Changing a minibinder against a 4'-phosphopantetheinyl transferase domain

The target is a 4'-phosphopantetheinyl transferase domain-containing protein from Eubacteriales.

Target sequence: MLVFIKKNYNKEYRREFVEECFGRYLKFCGENASELPGEAKGKNDKPYFPSRPDVRFSLSHSDNYAILAMGETEIGCDIEKIRDINYKPIANRWFFGGEIEAADSVENYFSVWTKKEAYLKLTADGLSGIRKFDVTGPLEFEGKPVVLTSVDFIPGFKGAIAAEAQEIVFEDVD

Starting binder sequence: GNRFVLIGDINNLSPEGRAAYDKLVEARKKVMAASDDDPKLPAYEAEVHRQARIFENLTGVKITYERR

A model of the two together, with the target as the first chain:
């Protein structure tokens, strides 16, 4: 899996970002360059490439950063700017099981939140399922274990990736 | 651009492994915050390499960095 990190992301240039990531992904896979495939919306508006079902991706952006995870299997990702918020009432409403105790600071709240969002993006189940699982315990999707990988090295942000166990290559994009 | 290859579990680090991971994270943040023309950027990248090697040696979690 490649995870692309864009500093100074502008959503008006989403297509250009996805195109750059796709070109780098093909090069990483040892494939010849090709045009960006047409995008379609799947379950709960999850984007995919109908002509390239072997190329899965998930895009998230917050403030001036975006992350795009791309690989052969289903992926979810999320990034959130850390904000000084009254997180305890929000955690009590939206979190489940061990997540409430894990959310013992603003930073840990965003760590739990991004993991939950990444998992929901992986499954394409939408927010209605947010309290039906616990990111502090084992997770599965389609009979396979899910690994939640924290993205901790973006200043002022928390992020997470949800996927089956695999090598993760993080790559910066101008 | 910079590459960071992660092979292994970062969710179950020992206290020592967690401390080494946190130092690597802080070094990586300096690279991410720097502009492309920052004269300190080569030094920040060298520190990422140093901390990645310390973390890998301590934990067995493989990390590879390419310089910008």
């Amino acid at each position: 899996m490649l995870v692309f990190i864009k500093k100074n992301y502008n959503k008006e240039y989403r297509r250009e970002f996805v195109e750059e990531c796709f070109g780098r992904y093909l090069k990483f896979c040892g494939e010849n360059a090709s045009e960006l495939p047409g995008e379609a919306k799947g379950k709960n508006d999850k984007p995919y490439f109908p002509s390239r079902p072997d190329v899965r991706f998930s895009l998230s952006h917050s403030d001036n950063y975006a992350i795009l995870a791309m690989g052969e299997t289903e992926i979810g990702c999320d990034i959130e700017k850390i904000r000084d918020i009254n997180y305890k009432p929000i955690a009590n409403r939206w979190f489940f099981g061990g997540e409430i105790e894990a959310a013992d600071s603003v930073e840990n709240y965003f760590s739990v939140w991004t993991k939950k969002e990444a998992y929901l993006k992986l499954t394409a189940d939408g927010l209605s399922g947010i309290r039906k699982f616990d990111v502090t315990g084992p997770l599965e999707f389609e009979g396979k274990p899910v690994v939640l990988t924290s993205v901790d090295f973006i200043p002022g942000f928390k992020g997470a990736i949800a996927a089956e166990a695999q090598e993760i290559v993080f790559e910066d994009v101008d | 651009g910079n590459r960071f290859v992660l092979i292994g579990d970062i969710n179950n680090l020992s206290p020592e492994g967690r401390a080494a991971y946190d130092k690597l994270v802080e070094a990586r943040k300096k690279v991410m915050a720097a502009s492309d023309d920052d004269p300190k950027l080569p030094a920040y990248e060298a520190e990422v390499h140093r901390q990645a090697r310390i973390f890998e040696n301590l934990t067995g979690v493989k990390i590879t960095y390419e310089r910008r």

Every structure and every effect on binding described here is a computed estimate, not a measurement.

The first mutant changes the binder's first helix with Val25Ser and Lys29Gly. Val25 rests against target Asp152, and Lys29 against target Phe153 and Pro155. Predicted binding is greatly reduced, so the starting design remains the running best. No reliable bound structure emerges. Both replacements remove packing surface, and glycine may also loosen the helix.

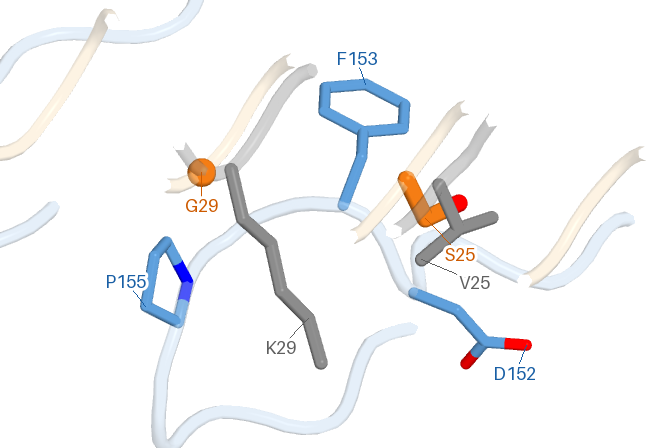
Val25Ser and Lys29Gly, with old side chains gray, new ones orange, and target Asp152, Phe153 and Pro155 blue. These views use one predicted model apiece and draw its polar contacts as dashes; only those that persist from model to model count as bonds in the text.

The next mutant combines Arg3Lys, Lys29Leu and Ala33Arg. Arg3, in the binder's first strand, lies against target Val169 and forms a salt bridge with target Glu171. Lys29 covers the target's Phe153 loop, while Ala33 grazes target Lys7 and Pro155. The predicted effect is strongly negative. The binder cannot be placed with confidence, so contacts do not reveal which change is responsible.

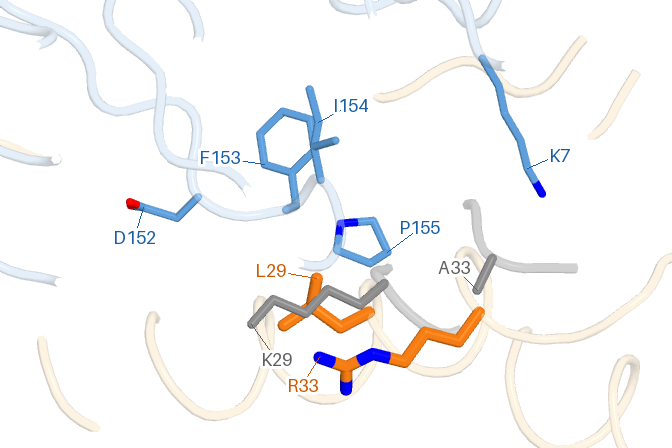
Lys29Leu and Ala33Arg near target Lys7, Phe153 and Pro155.

Ala33Arg, at the fringe of the interface, is now paired with Leu6Arg. The backbone of Leu6 hydrogen-bonds to that of target Ile168. This pair is predicted to be highly deleterious, and its binding mode is uncertain. Arginine could make the same backbone bond, so any cost at position 6 probably comes from its long, charged side chain.

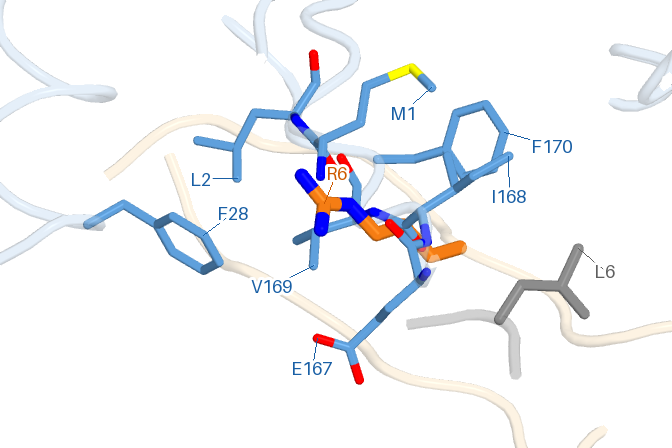
Leu6Arg overlaid on the earlier pose, near target Phe28, Ile168 and Phe170.

Lys29Ile and Met32Leu alter neighboring turns of the binder's first helix. Both original residues touch target Phe153 and Pro155, and Met32 also reaches target Ile5 and Lys7. Predicted binding is sharply reduced, with no dependable model of the complex. Branched side chains may fit this surface less well than flexible, unbranched ones.

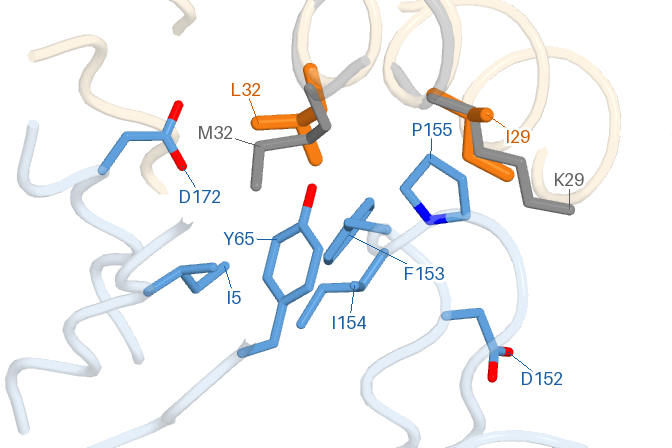
Lys29Ile and Met32Leu beside target Ile5, Phe153 and Pro155.

Another mutant carries Phe4Lys and Ala33Val. Phe4 meets target Phe170 through both its backbone and its ring, whereas Ala33 makes little contact. The predicted effect is large and negative. No convincing complex results, plausibly because a charged side chain replaces an aromatic one at a nonpolar patch.

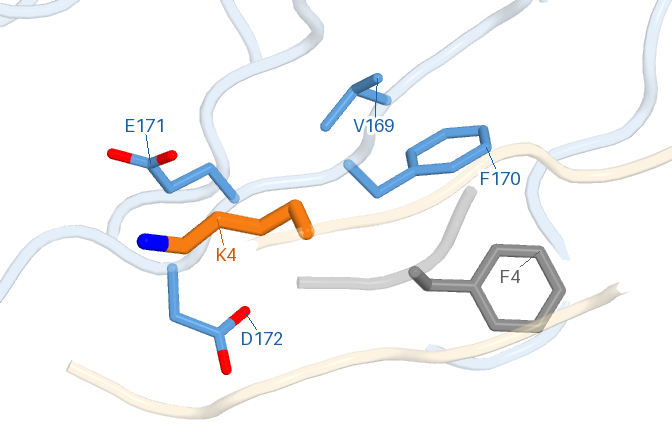
Phe4Lys overlaid on the earlier pose, beside target Phe170 and Glu171.

Asn2Ile, Leu6Ala and Ala33Tyr come together. Asn2 and Leu6 pair with the target backbone at Asp172 and Ile168, respectively, while Ala33 is peripheral. The combination is predicted to be strongly deleterious and leaves the binder's placement unresolved. The original side chains may help hold the strand in its pairing shape, although the bulky tyrosine could also be at fault.

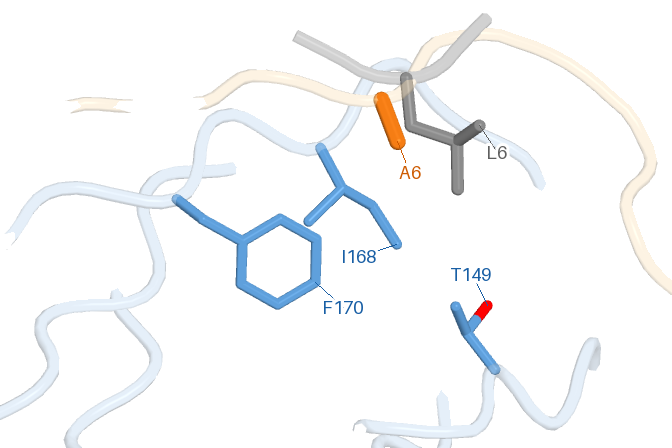
Leu6Ala overlaid on the earlier pose, near target Thr149, Ile168 and Phe170.

Tyr21Leu and Val25Ile change the helix face over target Asp152, which accepts a hydrogen bond from Tyr21 and touches Val25. Predicted binding is much reduced. There is no trustworthy structure to inspect, but leucine cannot supply the tyrosine's hydrogen bond, and isoleucine may crowd the site.

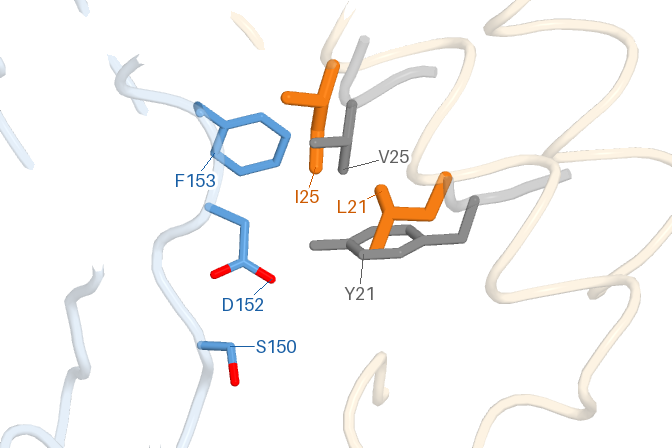
Tyr21Leu and Val25Ile facing target Ser150, Asp152 and Phe153.

Ile10Glu and Ala34Lys place charges in binder loops. Ile10 brushes target Thr149 and Ser150, and the Ala34 backbone hydrogen-bonds to target Lys7. The predicted effect is negative. The modelled complex is too uncertain to explain why.

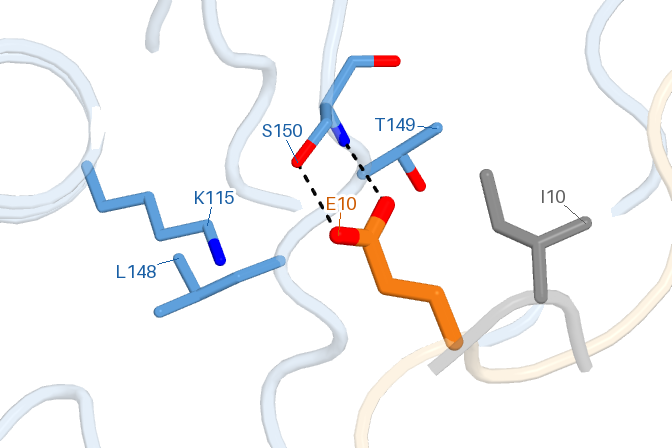
Ile10Glu near target Lys115, Thr149 and Ser150.

Arg3Asn and Phe4Leu replace the strand residues that bridge to target Glu171 and lean on target Phe170. This mutant is predicted to be deleterious. Asn3 still touches target Val169 but loses the salt bridge. Leu4 keeps the backbone bond to target Phe170, while its side chain meets target Phe153 instead. Strand pairing alone thus seems insufficient, though the charge and the ring are not tested separately.

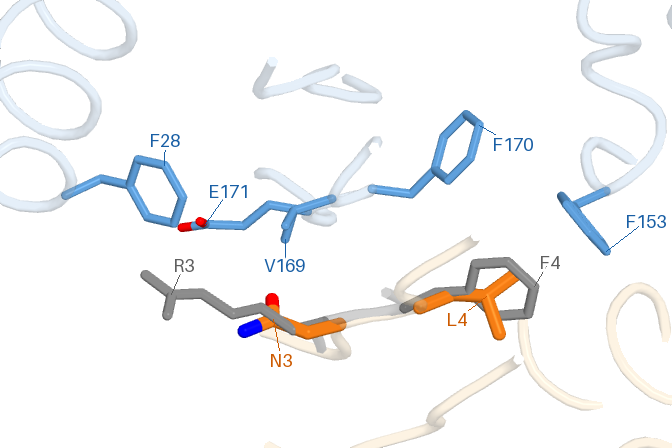
Arg3Asn and Phe4Leu with target Phe153, Val169, Phe170 and Glu171.

Ile10Val shortens the loop residue beside target Thr149, and Lys29Leu again replaces the lysine on target Phe153 and Pro155. Predicted binding is greatly reduced, and no clear docking arrangement appears. Every mutant lacking Lys29 has fared badly, suggesting that the lysine matters, but each also carries other changes.

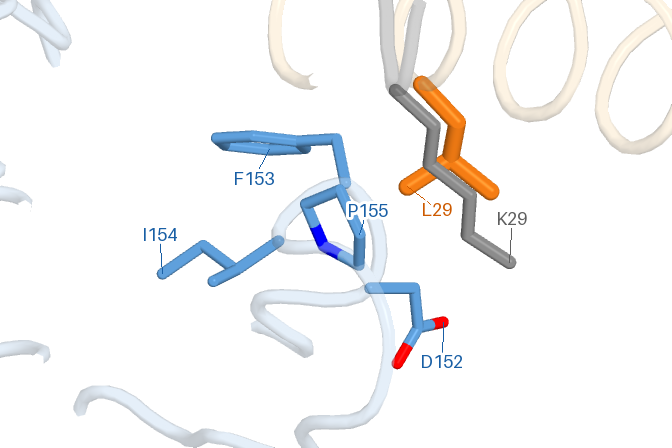
Lys29Leu beside target Asp152, Phe153, Ile154 and Pro155.

The next changes are Gly1Phe, Asn11Phe and Ala34Asn. Gly1 scarcely reaches target Asp172, Asn11 hydrogen-bonds to the backbone of target Leu148, and the Ala34 backbone bonds to target Lys7. Together they are predicted to be highly deleterious. The new contacts cannot be assigned, but a phenyl ring cannot replace the hydrogen-bonding amide of Asn11, which may contribute.

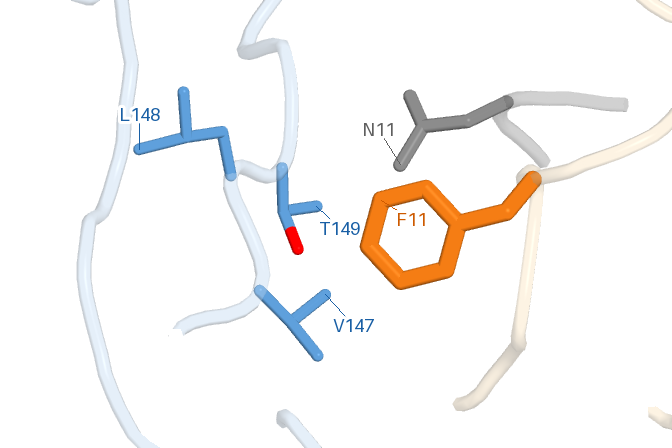
Asn11Phe overlaid on the earlier pose, beside target Val147, Leu148 and Thr149.

Arg3Leu, Phe4Arg and Val5Gln rewrite the middle of the first strand, whose side chains cover target Glu167, Val169, Phe170 and Glu171. The predicted effect is strongly negative, with no well-defined complex. Adjacent strand residues point in opposite directions, so these changes probably put leucine by an acidic partner and arginine by an aromatic one.

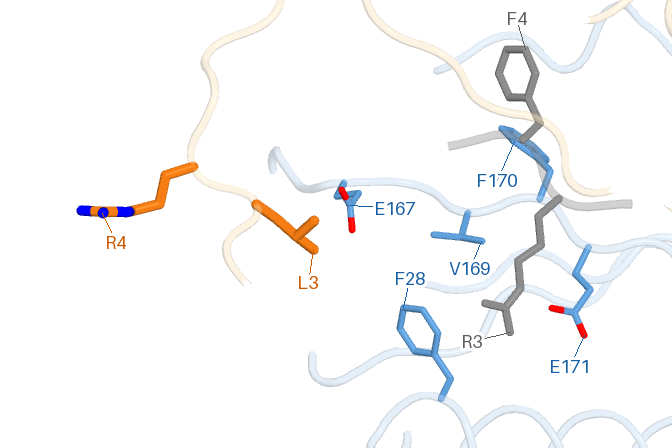
Arg3Leu and Phe4Arg overlaid on the earlier pose, along target Val169, Phe170 and Glu171.

Still on the starting design, Ile7Thr is combined with Arg68Leu. Ile7 lies against target Glu167, while Arg68, ending the binder's second strand, has no lasting target contact. Predicted binding is improved, and this mutant becomes the running best. Thr7 hydrogen-bonds to target Glu167, and Leu68 settles against target Glu171. The gain could come from giving the carboxylate a polar partner, from the added packing, or from both.

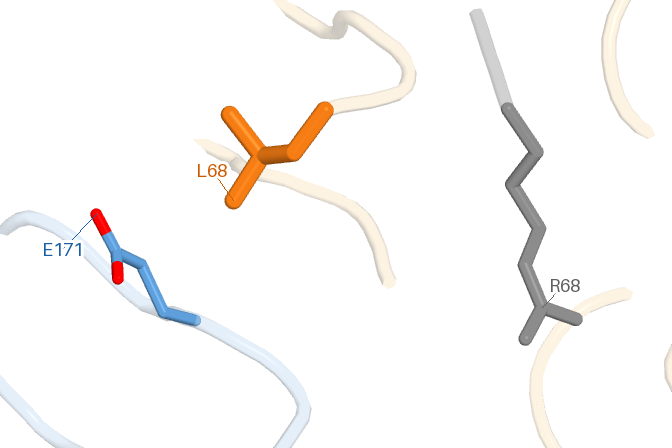
Arg68Leu beside target Glu171, with the old binder overlaid on the new pose.

To that design are added Thr7Arg, Arg28Met and Tyr44Leu. Thr7 bonds to target Glu167, Arg28 in the first helix rests on target Phe153, and Tyr44 in the second helix has no consistent target partner. The mutant is predicted to be strongly beneficial, and all three changes join the running best.

Arg7 now lies along target Glu167 and forms a salt bridge with it. Met28 keeps the contact with target Phe153, and Leu44 stays out of the interface. Elsewhere, Phe4 gains packing with target Phe153, Ile10 with target Thr149, and Asn2 adds a backbone hydrogen bond to target Asp172. Binder Asp36 also no longer sits close to the like charge of target Asp174. Charge pairing at position 7 and an uncharged neighbor for the target's ring are plausible reasons, but no change is isolated.

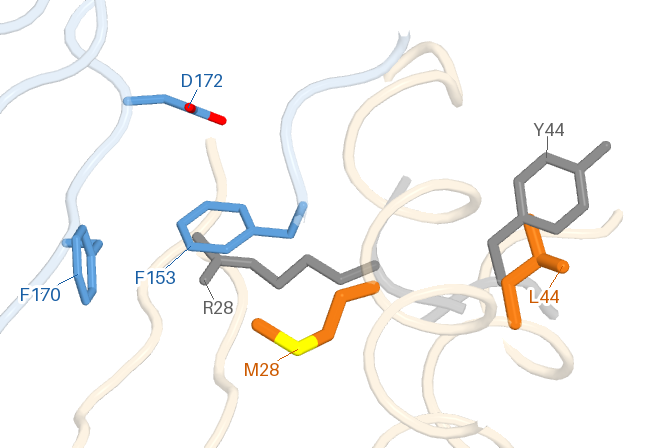
Arg28Met and Tyr44Leu, shown with target Phe153, Phe170 and Asp172.

Gly1Asp and Phe4Trp are made on this new background, where Gly1 skims target Asp172 and Phe4 touches target Phe153 and Phe170. Predicted binding is reduced, so neither change is kept. Asp1 forms a salt bridge with target Arg24, and Trp4 retains both aromatic partners. However, Asn2 loses its added bond to target Asp172, and Met32 leaves target Ile5. The larger ring may nudge its surroundings out of place.

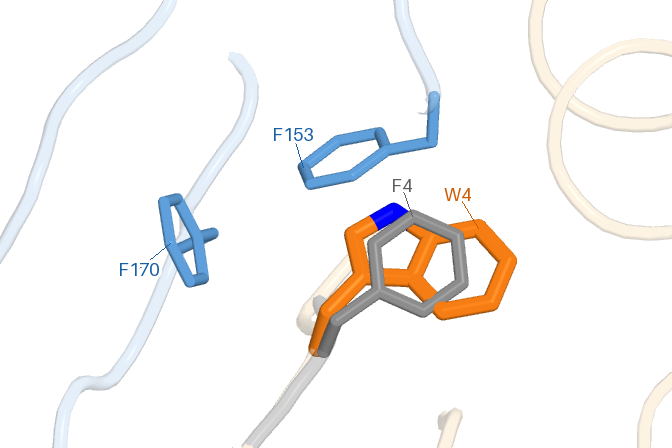
Phe4Trp against target Phe153 and Phe170.

Gly1Ser, Phe4His and Asn11Ser alter the same two strand positions and the asparagine bonded to target Leu148. The predicted effect is strongly negative, and the running best stands. Ser1 only grazes target Asp172 and Asp174, and His4 keeps the contacts of Phe4, but Ser11 loses the hydrogen bond. Serine is probably too short to reach, and the more polar histidine may suit the aromatic patch less well.

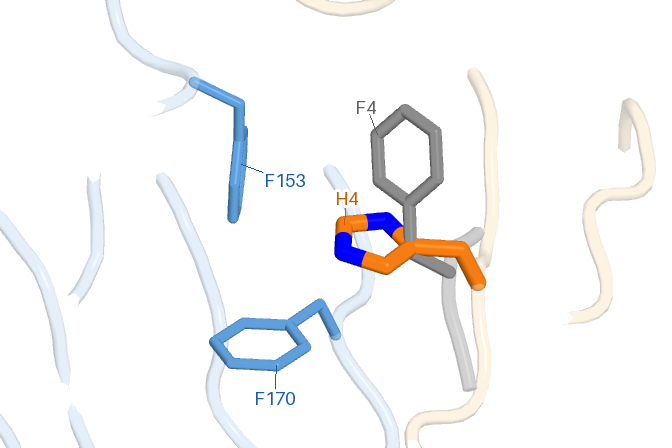
Phe4His against target Phe153 and Phe170.

The best design overall carries Ile7Arg, Arg28Met, Tyr44Leu and Arg68Leu relative to the start. Its predicted binding is greatly improved, and its interface is modelled with confidence.

Final binder sequence: GNRFVLRGDINNLSPEGRAAYDKLVEAMKKVMAASDDDPKLPALEAEVHRQARIFENLTGVKITYERL

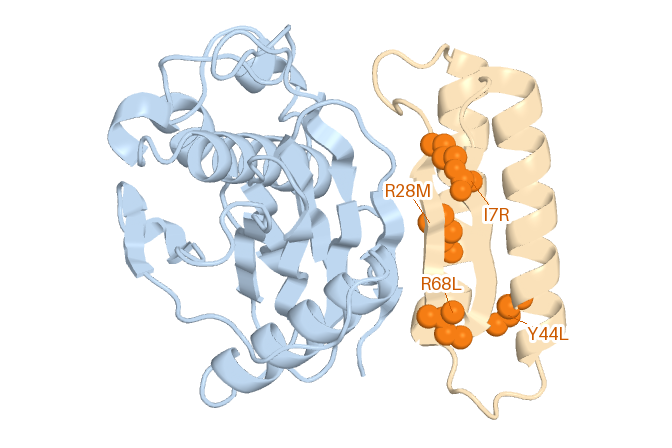
The final complex, with the target pale blue, the binder pale orange and the changed side chains as orange spheres.

Against this target, the predictions favor a binder strand whose residues 2, 4 and 6 pair with the backbone of target Asp172, Phe170 and Ile168. Along it, they favor arginines at positions 3 and 7 for target Glu171 and Glu167, valine at 5, leucine at 6, and phenylalanine at 4 for target Phe153 and Phe170. Binder Asn11 supplies an amide for the backbone of target Leu148, while binder Ile10 and Leu68 add nonpolar packing.

On the binder helix, the favored arrangement has Tyr21 and Val25 at target Asp152, with the long, unbranched Met28, Lys29 and Met32 around target Phe153. The predictions disfavor mutants that put charge at binder positions 4 or 6, swap the ring at 4, remove the hydrogen-bonding groups at 11 or 21, or shorten or branch residues 29 and 32. Because changes always come in groups, these preferences are firmer for the combinations than for any single residue.